How does a binder grip a surface where exposed aromatic rings lie among acidic and amide side chains? It has to cover the rings while giving partners to any polar groups it takes out of water. That is the problem posed here to a nanobody by a largely helical site on a bacterial tRNA 5-carboxymethoxyuridine methyltransferase.

The target sequence: MNFDKYAKEWDNEARINRASLIVEEIKKAIPLDKSYSAMEFGCGTGLISFNLQNEFKRITLVDASEGMIEVVNSKINRYKVDNMKAKKLDIFKEPLKEKYDVIYTSMVLHHIEDTKKIVKIFYDYLNEGGYLCIVDLNTEDGSFHASEKDFHGHNGFDQEEFKKILMSTGFKKTESKTFFEDKKNMAGKDIEYSLFILKGEK

The starting nanobody: EVQLVESGGGLVQAGESLRLSCAASGSIRGIRSMGWYRQPPGKQREGVAAIFADGGTVYAESVKGRFAISKANAKNTVYLQMNSLRPEDTAVYYCKVVGVFSLYWGQGTQVTVSS

Co-folded model of the target and the binder:
């Protein structure tokens, strides 16, 4: 096929496909209840939440980037979505005004330097009996983000260490597994990576 | 829930033609591309043809000049005209639609080309 003209569309397709696999794992990990309110931390362009729209009563999408929130709001308006709201928020500086039954976050926490602090914030914003669901990178050698000049986060996570953080914060029934493996081409070299899903209950 | 429904497969002799169609049974929010893939017996699924929102098309080298992809105007339907069929074209043919939020696969339709 002619990749040169449509290379951007093939990259978009890969991202959409990965999001679909992540959504399937989230659906398996936590109860899907239409009476639940949910929050997505670090929503990006909203792919995960748009695919979970019909599973919850409402979803609050949070991101620190104004540009991402503008994209999400455009999609909400264009596709007439009535149970999702997007909010530009630095969760370390501004309190959320409500608690949630579910918090999920995907491919975001490896950008957050203080893992214990963010997990504590999620715990505090969950209702009793609420669920935290994390999808992120297993430990890698730093190659995954080599092209990002401002990267100050983690090179992935050790699942057992992350579970300990959840348990020490107060989460119960912590479970995790690796569910996805792939390659990412970086400067002509294939870099292997894998994703885990981790859940906890308040 | 969206389902893609393929039709038009079957058994034909080498040199004959078939036309596959694929229609969505529901509403897909924003179509970016539609395409056809095939899985020959004992082999991995491979791309055949794709059509993008701007009307542009791409083809696998093995089918260029013989196959033509097209779409119905905003009816969420994609077609594959397969001319000058060869035994090597024998496969299960799958429709794929890439939307803004999700990607969808059809159940597949068998195409068998006898020599």
């Amino acid at each position: 096929m002619n990749f040169d003209k449509y290379a951007k569309e093939w990259d978009n397709e890969a991202r959409i496909n990965r999001a679909s696999l992540i959504v399937e794992e989230i659906k398996k990990a936590i109860p899907l209840d239409k009476s639940y309110s949910a929050m997505e931390f670090g929503c990006g362009t909203g792919l995960i939440s748009f695919n979970l729209q019909n599973e919850f009563k409402r979803i609050t999408l949070v991101d620190a980037s104004e540009g991402m929130i503008e994209v999400v709001n455009s999609k909400i308006n264009r596709y007439k979505v009535d149970n999702m709201k997007a909010k530009k928020l630095d969760i370390f500086k501004e309190p959320l005004k409500e608690k949630y039954d579910v918090i999920y976050t995907s491919m975001v926490l490896h950008h957050i330097e203080d893992t214990k602090k963010i997990v504590k914030i999620f715990y505090d914003y969950l209702n009793e009996g609420g669920y935290l669901c994390i999808v992120d990178l297993n430990t890698e050698d730093g190659s995954f983000h080599a092209s990002e000049k401002d990267f100050h986060g983690h090179n992935g996570f050790d699942q057992e260490e992350f579970k300990k953080i959840l348990m020490s914060t107060g989460f119960k029934k912590t479970e995790s597994k690796t569910f996805f493996e792939d390659k990412k081409n970086m400067a002509g070299k294939d870099i292997e990576y894998s994703l885990f899903i981790l859940k906890g209950e308040k | 829930e969206v389902q893609l429904v393929e039709s038009g497969g079957g058994l034909v002799q080498a040199g004959e033609s078939l036309r596959l169609s694929c229609a969505a049974s529901g509403s897909i929010r924003g179509i970016r591309s539609m395409g056809w893939y095939r899985q020959p017996p004992g082999k991995q699924r491979e791309g055949v043809a794709a059509i993008f929102a701007d009307g542009g098309t791409v083809y696998a080298e093995s089918v260029k000049g013989r196959f033509a992809i097209s779409k119905a105007n905003a009816k969420n339907t994609v077609y594959l005209q397969m001319n000058s069929l060869r035994p090597e074209d024998t496969a299960v043919y799958y429709c794929k639609v890439v939307g803004v939020f999700s990607l969808y696969w059809g159940q597949g339709t068998q195409v068998t080309v006898s020599s």

All structures and outcomes here come from computation, with nothing measured by experiment. Residues are numbered sequentially along each chain, without an antibody numbering scheme. Every swap is made in the binder, on the parent sequence, meaning the best design so far.

Would a design with S33K and F101W be preferred over the starting nanobody for engaging the target? Yes, it is predicted to bind better. In CDR1, Ser33 has no lasting contact, whereas Lys33 lies against target Trp10 and forms a salt bridge with target Glu13. In CDR3, Trp101 keeps the phenylalanine's contacts with target Phe50 and Tyr79 and its backbone hydrogen bond to target Asn51, while binder Val100 takes over the contact with target Lys75. The new charge pair and the broader ring may both help, but neither is tested alone. Both swaps enter the parent sequence.

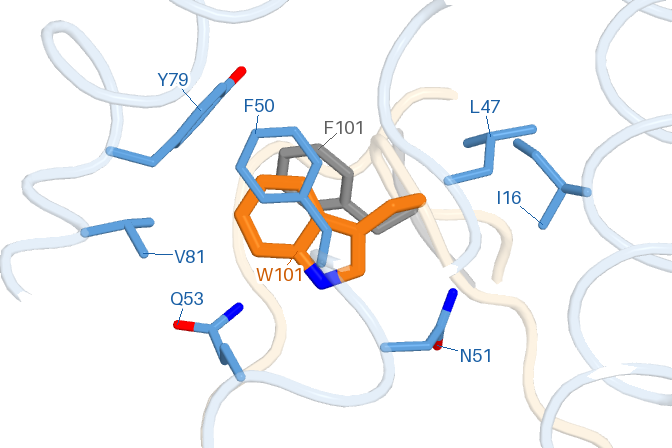
F101W is shown near target Leu47, Phe50, Asn51 and Tyr79, with the old side chain gray, the new one orange and target residues blue. Each close-up shows one of several predicted models, with close polar atoms joined by dashes; only those that persist from model to model count as bonds in the text.

Is the combination of R29K, R32P and V100A favourable or unfavourable for binding? Favourable, by prediction. Lys29 gives up the arginine's hold on target Tyr79, and Pro32 trades a salt bridge with target Glu9 for a glancing touch. Ala100 stays on target Tyr79 but leaves target Lys75, and binder Trp101 now rests against target Asn51. These changes are mostly losses and do not explain the improvement. All three swaps are carried forward.

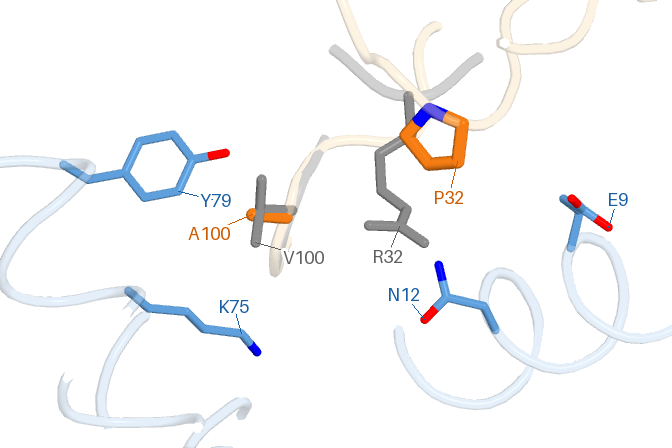
V100A and R32P are shown with target Glu9, Asn12, Lys75 and Tyr79.

Tighter or looser binding after P32V, F52W and K96L? Much looser, as modelled. Val32 only grazes target Glu9, and Leu96 cannot keep the lysine's salt bridge to target Glu13. In CDR2, Trp52 covers target Tyr6 and Glu9 but misses Trp10, and binder Asp54 lets go of target Tyr6. Either the lost charge or the oversized ring could be responsible. The parent sequence stands.

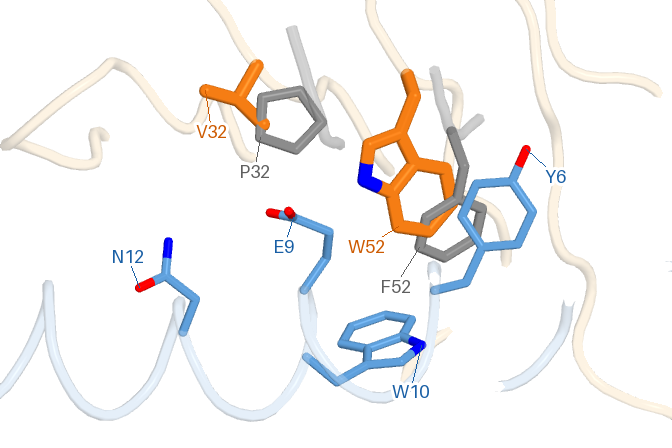
F52W and P32V are shown with target Tyr6, Glu9, Trp10 and Asn12.

Is S102D tolerated without loss of affinity? No, predicted affinity falls. Ser102 in CDR3 hydrogen-bonds to target Asn51, while aspartate merely brushes that residue and target Ile16. A small neutral hydroxyl probably suits this spot better than a carboxylate, which is costly to strip of water. Serine stays.

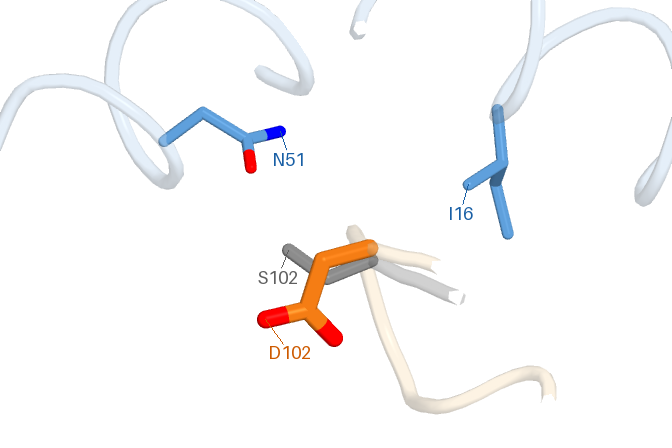
S102D is shown with target Ile16 and Asn51.

Would the P32S design be preferred over the parent sequence? No, neither is expected to bind better. Pro32 in CDR1 only skims target Glu9 and Asn12, and serine makes no persistent contact, so this position seems to contribute little directly. Proline is retained.

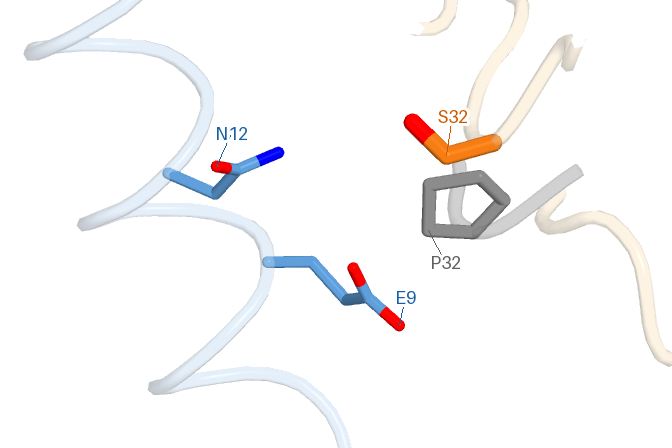
P32S is shown with target Glu9 and Asn12.

Is K96R favourable or unfavourable for binding? Strongly unfavourable, according to the prediction. Both lysine and arginine at this CDR3 position form a salt bridge with target Glu13, so the contacts do not account for the drop. The broad guanidinium group may fit less easily than a compact amine. Lys96 is kept.

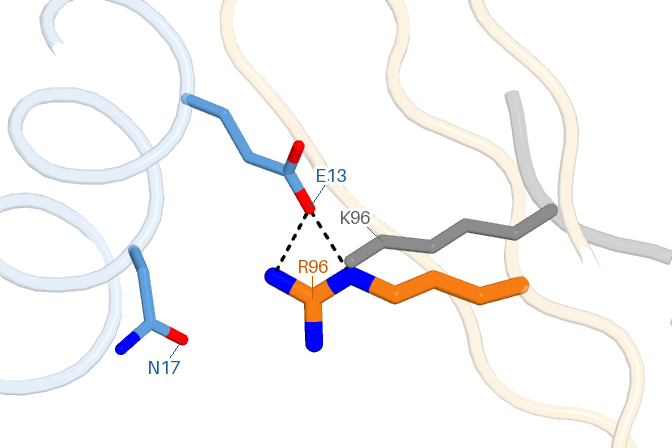
K96R is shown with target Glu13 and Asn17.

Tighter or looser binding after D54I, G56V and L103I? Far looser, by computation. In the parent sequence, Asp54 hydrogen-bonds to target Tyr6, Gly56 lies just within reach of that ring, and Leu103 rests on target Glu13, Ile16 and Asn17. The new design cannot be placed reliably on the target, so its contacts are unknown. An isoleucine side chain cannot supply the aspartate's hydrogen bond, but any of the swaps could matter, and none is adopted.

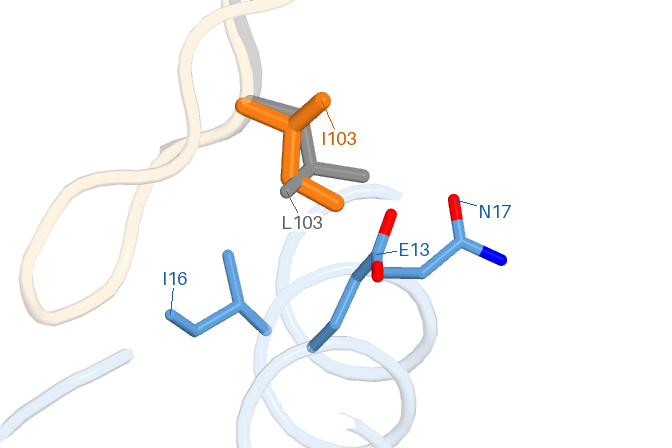
L103I is shown with target Glu13, Ile16 and Asn17, with the variant laid onto the earlier design's pose.

Is F52V tolerated without loss of affinity? No, much of the predicted affinity is lost. Binder Phe52 spans target Tyr6, Glu9 and Trp10, while valine reaches only Tyr6. Binder Tyr37 picks up target Trp10, but binder Lys33 loses both that ring and its salt bridge to target Glu13. Shortening this side chain thus appears to unsettle a neighbour as well, and the swap is dropped.

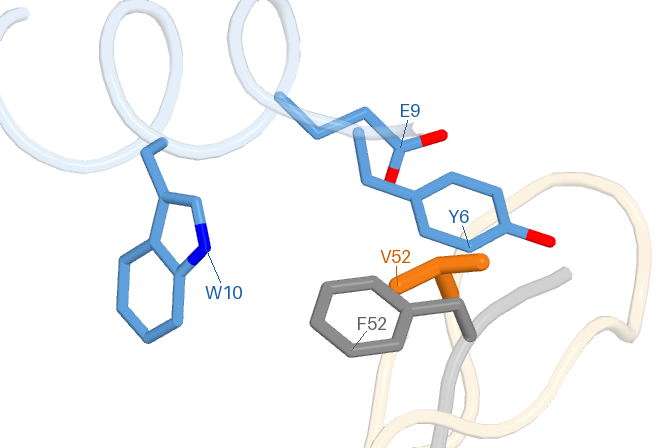
F52V is shown with target Tyr6, Glu9 and Trp10.

Would a design with F52Y and D54E be preferred over the parent sequence? No, the parent is predicted to bind far better. Tyr52 lies against target Lys5 and Glu9, leaving Tyr6 and Trp10. The longer Glu54 also leaves target Tyr6, pairing with target Lys5. A new salt bridge seems a poor exchange for contact with those rings, although the two swaps cannot be judged separately. Neither is kept.

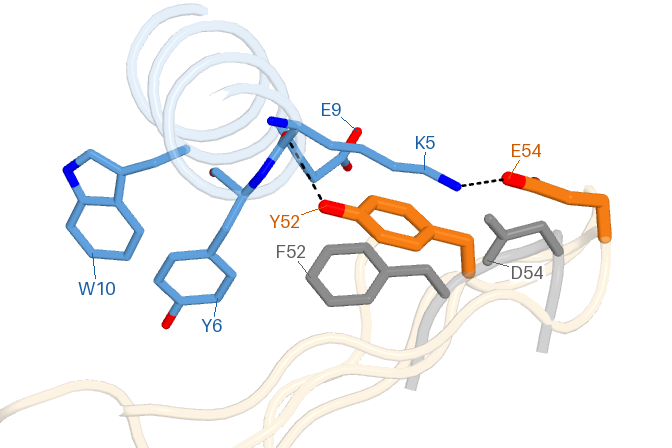
F52Y and D54E are shown with target Lys5, Tyr6, Glu9 and Trp10.

Is F52H favourable or unfavourable for binding? Unfavourable, as computed. Histidine still sits against target Tyr6 and Glu9 and adds a hydrogen bond to the latter. However, it misses target Trp10, and binder Asp54 fits less closely against target Tyr6. The smaller, more polar ring is probably a poorer cover for this patch, and Phe52 remains.

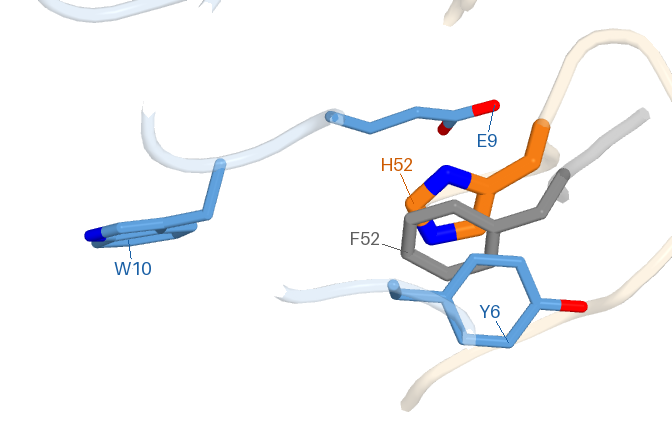
F52H is shown with target Tyr6, Glu9 and Trp10.

Tighter or looser binding after F52M? Looser, the model predicts. Methionine reaches target Tyr6, Glu9 and Trp10 just as phenylalanine does, and the backbone of binder Ala53 gains a hydrogen bond to target Glu9. The contacts leave the loss unexplained, though a flexible chain may cost more to hold in place than a rigid ring. The parent sequence is unchanged.

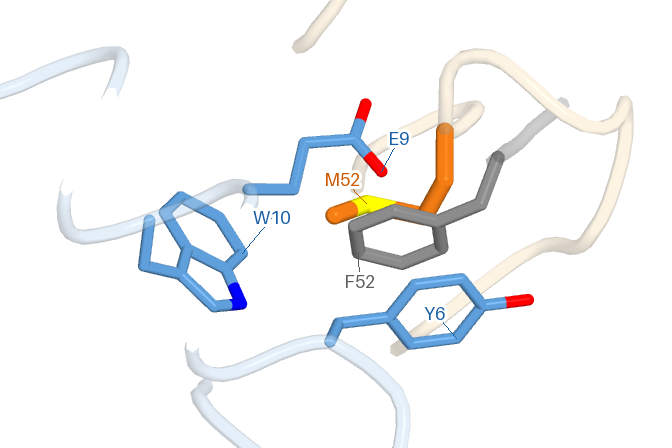
F52M is shown with target Tyr6, Glu9 and Trp10.

Is A50H tolerated without loss of affinity? Yes, and predicted affinity even improves. In the parent sequence, Ala50 of CDR2 has no stable contact, whereas histidine reaches target Met1 and Trp10. Binder Phe52 gives up its own contact with that tryptophan. The larger side chain probably fills space that alanine leaves empty, keeping the target's ring covered. His50 joins the parent sequence.

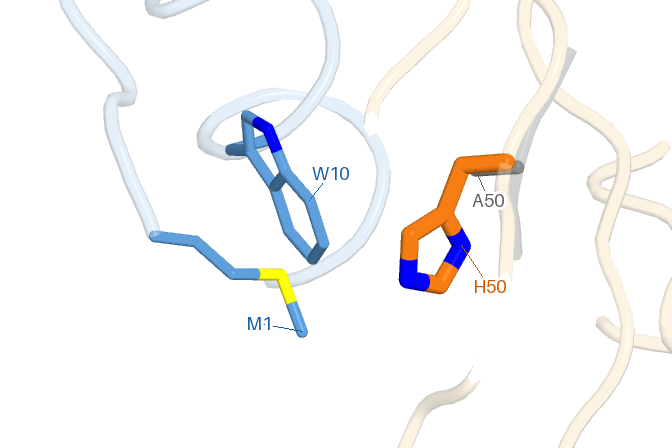
A50H is shown with target Met1 and Trp10.

Would a design with K33S and W101F, which restore the starting residues, be preferred over the parent sequence? No, the parent is expected to bind much better. Ser33 offers target Glu13 a hydrogen bond in place of a salt bridge and does not reach target Trp10. Phe101 keeps target Phe50 and Tyr79 and the backbone hydrogen bond, but lacks the tryptophan's packing against target Leu47 and Asn51. Binder Asp54 and Leu103 lose contacts too. This supports Lys33 and Trp101 as a pair, still without separating them, and both stay.

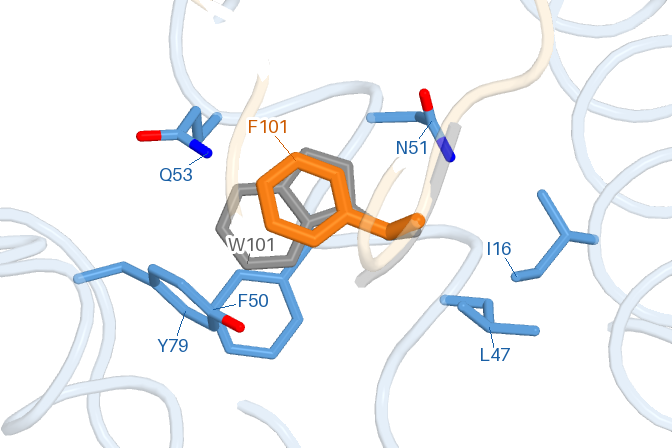
W101F is shown with target Leu47, Phe50, Asn51 and Tyr79.

Are D54N, G56D and K96V together favourable or unfavourable for binding? Very unfavourable, by prediction. Asn54 leaves target Tyr6, although Asp56 takes over the hydrogen bond, and Val96 loses the salt bridge to target Glu13. The nanobody shifts, bringing its His50 onto target Glu13 and its Lys33 off target Trp10. Losing Lys96 is a plausible cause, since every design that replaces it fares badly, but the CDR2 swaps may share the blame. All three are discarded.

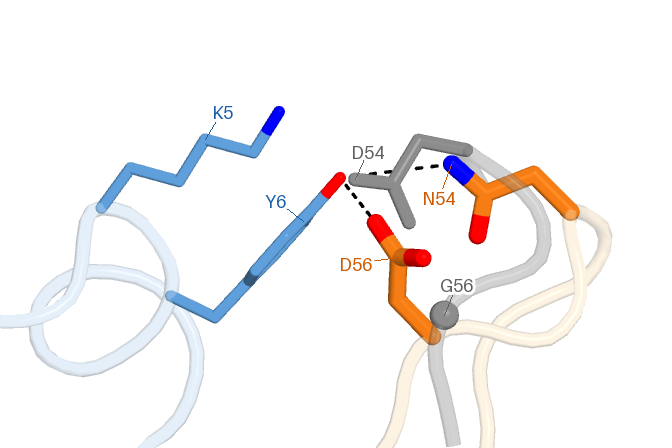
D54N and G56D are shown with target Lys5 and Tyr6.

Tighter or looser binding after F52S, D54G and L103M? Much looser, as modelled. The swaps remove the ring that covers target Tyr6 and Glu9, delete the carboxylate that bonds to that tyrosine, and replace the leucine lying along target Glu13, Ile16 and Asn17. No dependable bound arrangement emerges, so the new contacts cannot be described. Stripping CDR2 of two contacting side chains may be enough to explain this. The parent sequence is retained.

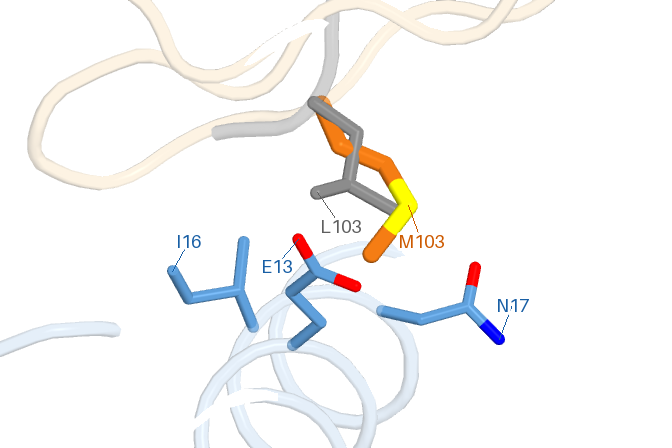
L103M is shown with target Glu13, Ile16 and Asn17.

The best design overall carries R29K, R32P, S33K, A50H, V100A and F101W. It is predicted to bind far better than the starting nanobody, and its interface is modelled with confidence.

Its sequence: EVQLVESGGGLVQAGESLRLSCAASGSIKGIPKMGWYRQPPGKQREGVAHIFADGGTVYAESVKGRFAISKANAKNTVYLQMNSLRPEDTAVYYCKVVGAWSLYWGQGTQVTVSS

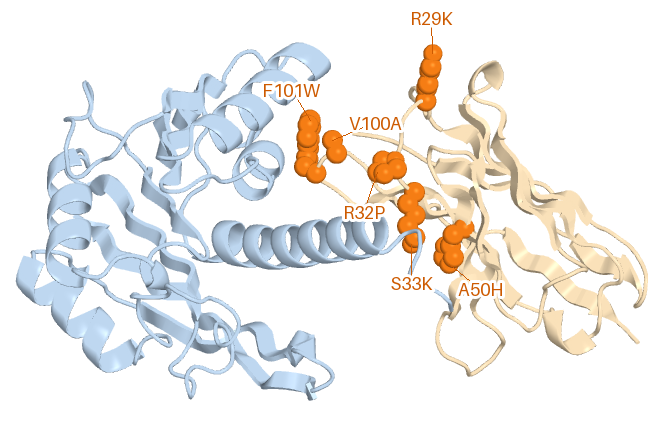
The whole final complex is shown with the target pale blue, the binder pale orange and the side chains that differ from the start as orange spheres.

What, then, does this target want from a binder? Around target Glu13, the predictions favour lysines at binder positions 33 and 96, with nonpolar Val98 and Leu103 alongside. Over target Met1, Tyr6, Glu9 and Trp10, they favour a CDR2 with histidine at 50, phenylalanine at 52, a short hydrogen-bond acceptor such as aspartate at 54, and the unvaried Val58. At target Leu47, Phe50, Asn51 and Tyr79, the preferred designs place a broad aromatic ring at binder position 101, followed by a small hydroxyl at 102. The original arginine contacts from binder positions 29 and 32 appear dispensable.

The predictions argue against replacing binder Phe52, even with another ring or a flexible hydrophobic chain, against replacing binder Lys96, even with arginine, and against aspartate at 102. They also disfavour every design that changes binder Asp54, though it is never changed alone. On this surface, keeping a charge or adding a polar bond does not by itself preserve predicted affinity, and the shape of the side chain seems to matter as well.